The target was a pyridoxamine 5'-phosphate oxidase family protein from Chloroflexota.

Target sequence: MIQLTDEMREALANALTDRLPVILAYVGPGGQPSISFRGTAQVYSDDQIAIWARNPEGGLGHALAVNPRIALLYRNPEKRLGWQFHGRARIVDDEAVRRTVYDNSPEPERGADPERKGKAMIVDVDRVIARGQTLMER

Starting nanobody, numbered sequentially along the chain: QVQLVESGGGLVQPGGSLRLSCAASRSLLGFLGVGWYRQAPGKERESVASHDLFGDTDYADSVKGRFTISRDNAKNTVYLQMNSLKPEDTAVYYCTTTDLETLEQSWGQGTQVTVSS

All structures and binding outcomes described here were computed, not measured.

## Variant 1: F54M, D99L, L100I

In the starting nanobody, F54 in CDR2 rested against target F37. In CDR3, D99 formed a salt bridge with target R54, and L100 lay against target P21 and F37. Mutating all three sent computed binding sharply down and left no reliable model of the complex. Losing a charge pair while reshaping two hydrophobic contacts may have been too disruptive.

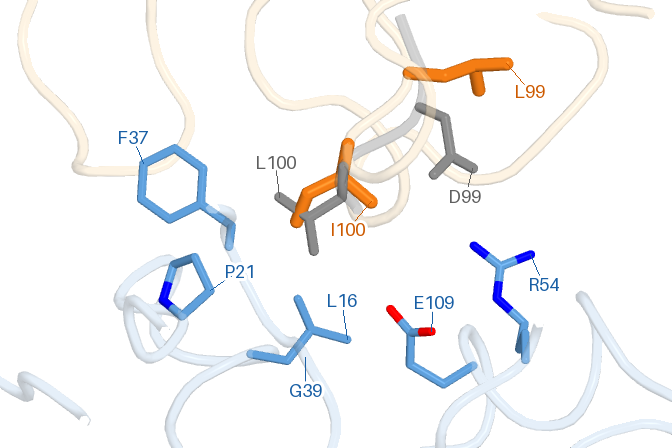
L100I and D99L near target P21, F37 and R54, with old side chains in gray, new ones in orange and target residues in blue. Dashes in these pictures mark polar contacts in a single prediction; the description keeps to bonds found in a majority of the models.

## Variant 2: R26T, L32I

Both mutations fell in CDR1, where R26 touched target A112 close to the similarly charged target R54, and L32 contacted target F37. The pair was predicted to be strongly deleterious, and the binder could not be placed reliably. Isoleucine branches nearer the backbone than leucine and may have fitted F37 poorly, but neither mutation was tested alone.

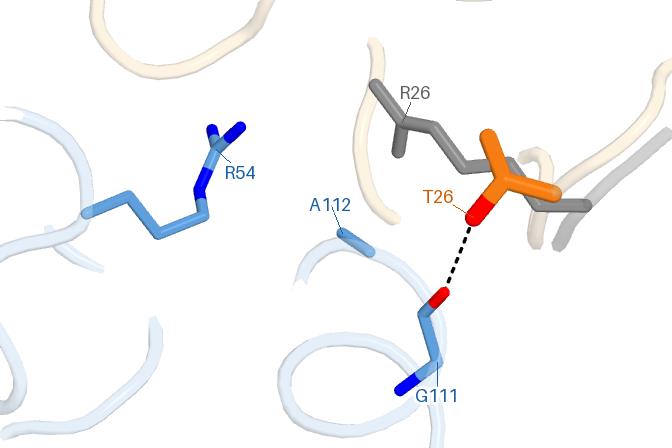
R26T near target R54, G111 and A112.

## Variant 3: R26K, L100F

Lysine replaced binder R26 beside target A112, and phenylalanine replaced binder L100 against target P21 and F37. This variant was predicted to bind far more weakly. Both mutations preserved the general chemistry of their positions, and without a dependable structure the cause remained unclear.

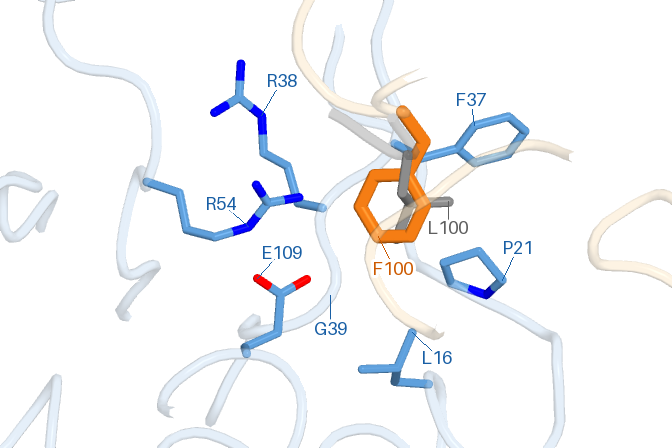
L100F near target P21, F37 and R38.

## Variant 4: L29W, L100W, E101S

Binder L29 in CDR1 touched target P108, and L100 touched target P21 and F37. Binder E101 formed salt bridges with target R38 and R54, despite lying near target E109. The triple mutant underperformed badly in silico, yielding no credible binding arrangement. Serine could not replace the acid's charge, and the tryptophans may have added crowding.

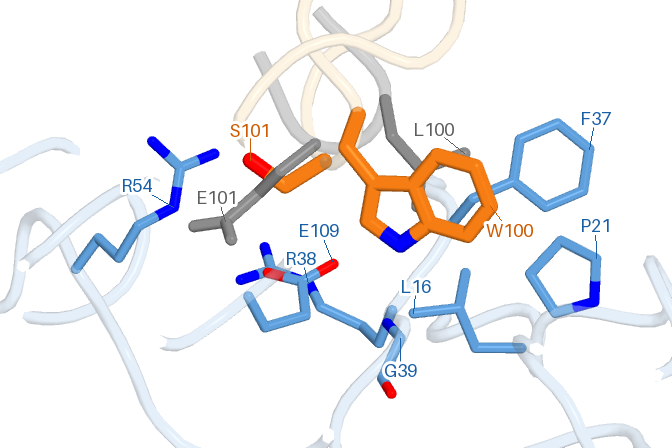
E101S and L100W near target F37, R38 and R54.

## Variant 5: L29M, D99Y, E101F

Methionine replaced binder L29 at target P108, while aromatic residues replaced D99 and E101, the CDR3 acids that between them engaged target R38 and R54. The combination was computed to be highly unfavorable, with no well-defined complex. Depriving the arginines of their acidic partners was a plausible cause. The starting design remained the parent sequence.

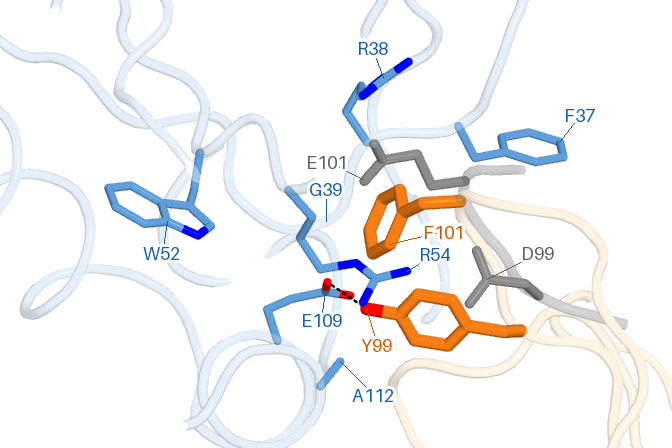
E101F and D99Y near target R38, R54 and E109.

## Variant 6: R26Q

This mutation removed the positive charge of binder R26, which lay against target A112 and near target R54. It was predicted to be neutral and was not retained. Q26 kept the A112 contact without the like-charge pairing, suggesting that the charge was neither essential nor very costly.

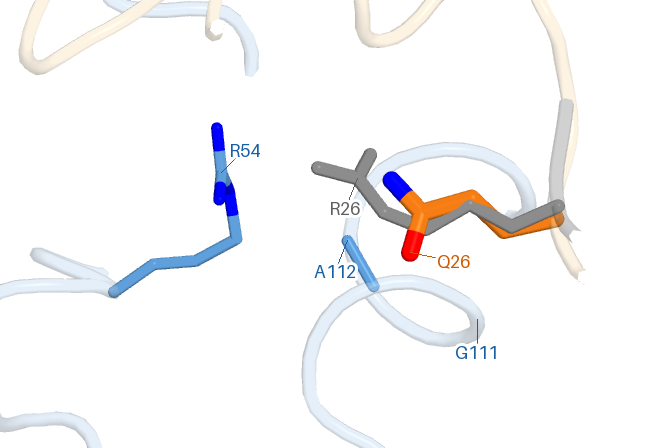
R26Q near target R54 and A112.

## Variant 7: D56G, T102D

Binder D56 in CDR2 had no consistent target contact, and T102 in CDR3 only grazed target N55. Computed binding went up, and the variant became the parent sequence. Neither new residue made a stable contact in this model, so the interface offered no direct explanation. Altered loop flexibility or charge distribution may have contributed.

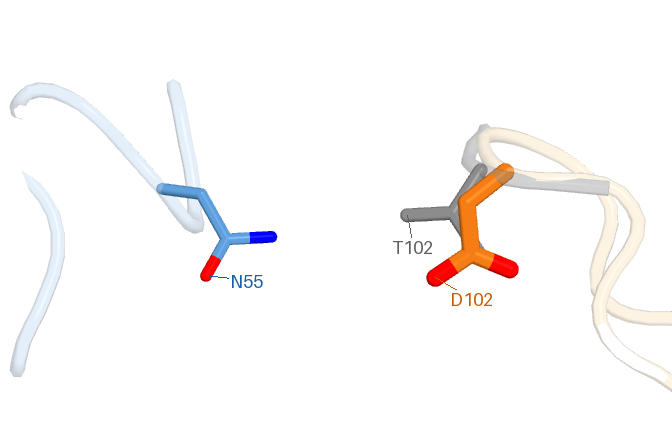
T102D near target N55.

## Variant 8: S27D, G30S, G33I

Within CDR1, S27 contacted target P108, G30 brushed target P108 and E109, and G33 had no persistent partner. The variant outperformed the parent sequence in silico, and all three mutations were carried forward. D27 still touched P108, S30 made glancing contacts with target R54, P108, E109 and A112, and I33 had no regular contact. Replacing the glycines may have stiffened the loop, although no single mutation could be credited.

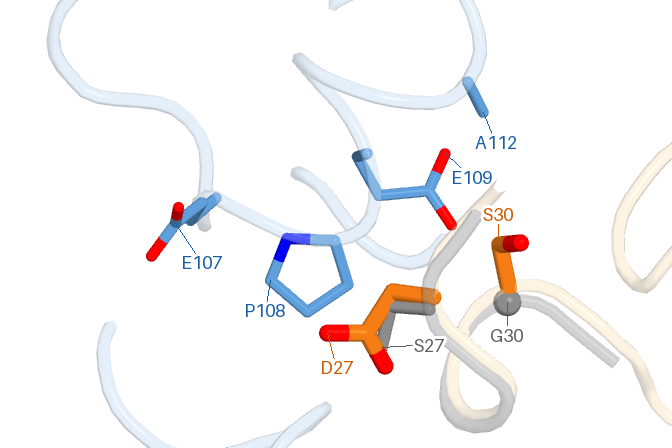
G30S and S27D near target P108, E109 and A112.

## Variant 9: S30T

Binder S30, which only skimmed target R54, P108, E109 and A112, gained a methyl group by becoming threonine. The mutation was predicted to be beneficial and joined the parent sequence. T30 settled against the helical residues P108, E109 and A112, while binder L29 gained a contact with target R19. The methyl group probably filled a small gap, turning loose contacts into close packing.

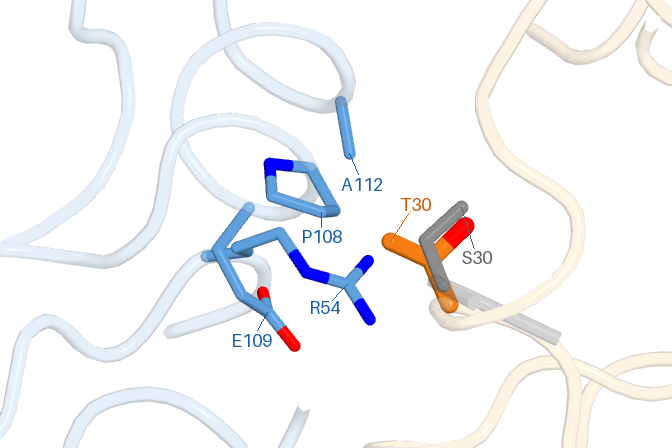
S30T near target R54, P108, E109 and A112.

## Variant 10: F54D

Aspartate replaced binder F54, whose ring lay against F37 on a target strand. Computed binding went down, and the mutation was discarded. D54 lost the F37 contact and only brushed target R19, while binder L29 lost its own contact with R19. A short, charged side chain apparently could not substitute for aromatic packing, even with an arginine nearby.

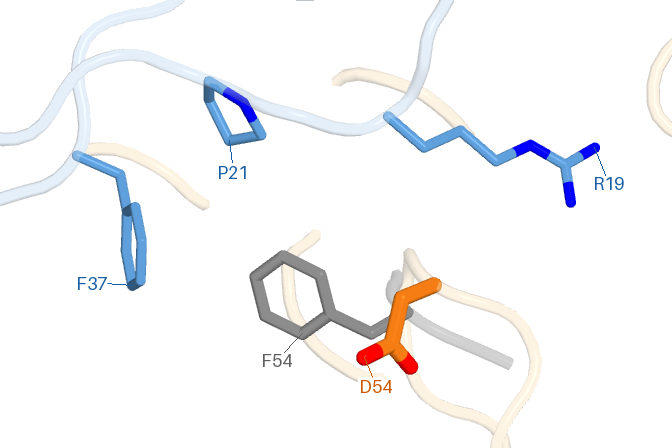
F54D near target R19, P21 and F37.

## Variant 11: L53Y

Binder L53 in CDR2 lay against target loop residues R19 and P21, with a backbone hydrogen bond to R19. The tyrosine variant was predicted to bind more weakly, so leucine stayed. Y53 kept contact with both residues, reached target L16 and hydrogen-bonded to its backbone, but the bond to R19 disappeared. The larger ring may have shifted CDR2 enough to outweigh its new interactions.

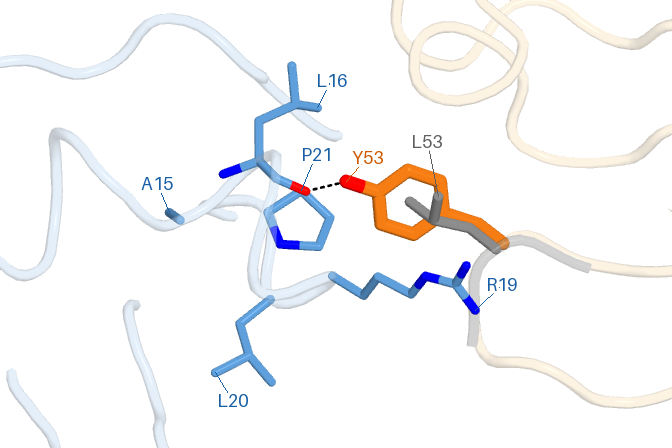
L53Y near target L16, R19 and P21.

## Variant 12: T30W, F54R, L100F

Larger side chains replaced binder T30 at target P108, E109 and A112, binder F54 at target F37, and binder L100 at target P21 and F37. Together they were computed to be very unfavorable, and the binder's placement became uncertain. Tryptophan may have overfilled the space at position 30, or arginine may have suited F37 poorly.

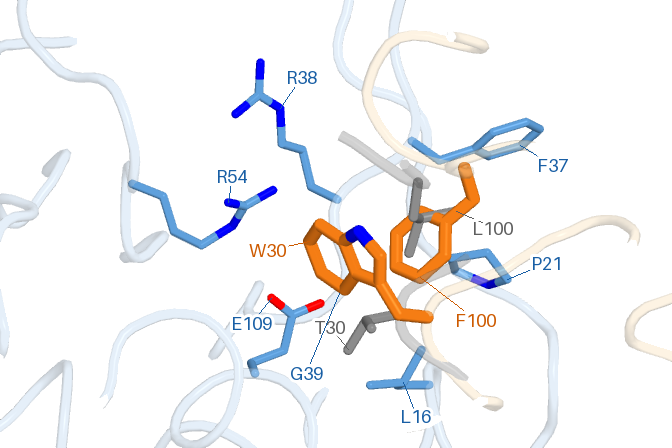
L100F and T30W, with target P21, F37 and E109 among the residues drawn.

## Variant 13: L100Y

Tyrosine alone replaced binder L100, which contacted target P21 and F37. Computed binding was essentially unchanged, and the parent sequence stood. Y100 left P21 but touched target L16, F37, R38, G39 and E109, hydrogen-bonding to E109 and the backbones of F37 and G39. Meanwhile, binder L29 lost target T17, and T30 lost target E109 and A112. Gains in CDR3 seemed to be offset in CDR1. Because a ring was tolerated here, bulk alone was unlikely to explain the earlier losses involving position 100.

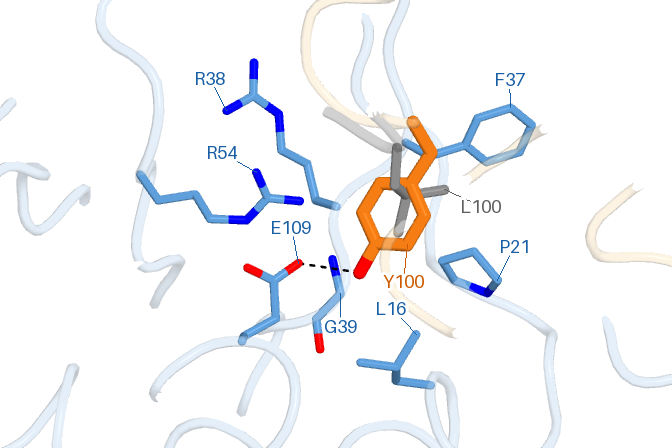
L100Y near target L16, F37, R38, G39 and E109.

## Variant 14: D102T

In the parent sequence, binder D102 now touched and hydrogen-bonded to target N55. Restoring threonine was predicted to be neutral, and aspartate was kept. T102 preserved the contact without the hydrogen bond, which therefore seemed dispensable. This hinted that D56G had mattered more in variant 7, although the surrounding sequence had since changed.

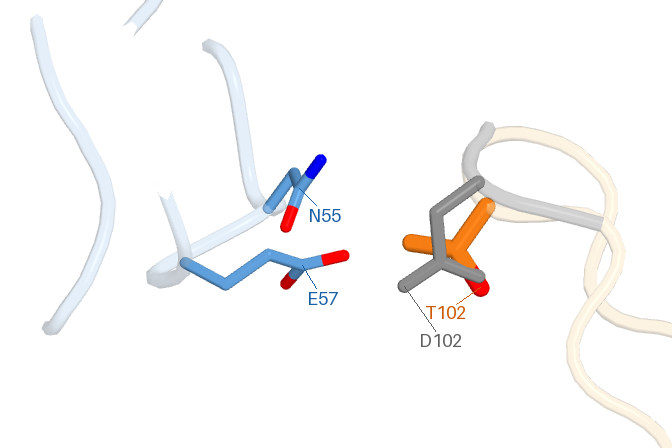
D102T near target N55 and E57.

## Variant 15: D27S, L32D, F54E

Binder D27, beside target P108, reverted to serine, while acids replaced L32 and F54, both partners of target F37. Computed binding went down steeply, and no trustworthy complex emerged. Serine had already been tolerated at position 27, so the likelier cause was surrounding a hydrophobic ring with charges.

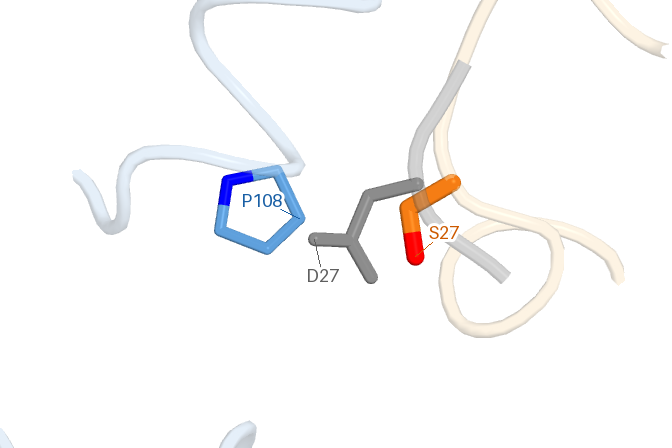
D27S near target P108.

## The final design

Variant 9 was the best overall, carrying S27D, G30T, G33I, D56G and T102D. It was predicted to bind far more tightly than the starting nanobody, with moderate confidence in the modelled interface.

Final sequence: QVQLVESGGGLVQPGGSLRLSCAASRDLLTFLIVGWYRQAPGKERESVASHDLFGGTDYADSVKGRFTISRDNAKNTVYLQMNSLKPEDTAVYYCTTTDLEDLEQSWGQGTQVTVSS

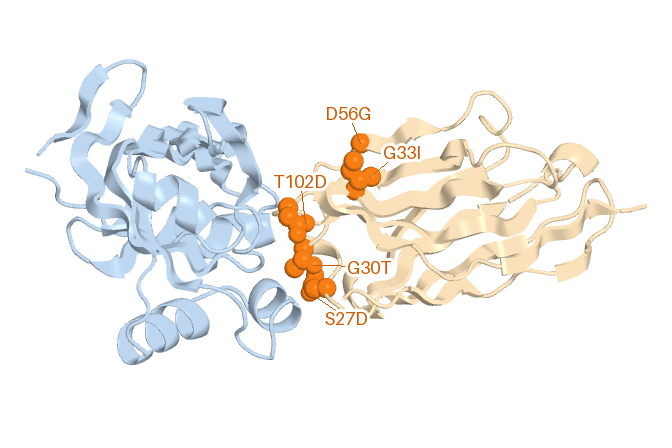
The final complex, with the target in pale blue, the binder in pale orange and side chains that differ from the start as orange spheres.

## What the predictions favored

The predictions favored hydrophobic side chains around target P21 and F37, supplied by binder L32, L53, F54 and L100. Aspartate at binder position 54 and tyrosine at 53 were each computed to be unfavorable. Tyrosine at 100 added contacts without a predicted gain.

Target R38 and R54 appeared to call for acidic partners, provided by binder D99 and E101. Every variant removing either acid fared much worse in silico, though each also carried other mutations.

At the target's P108, E109 and A112 patch, the predictions preferred a compact threonine at binder position 30 to serine, with D27 and L29 also against P108. Positions 26 and 102 tolerated the neutral polar replacements tested singly. Overall, the models favored snug CDR1 packing and argued against placing charges beside target F37 or stripping the acids from binder positions 99 and 101.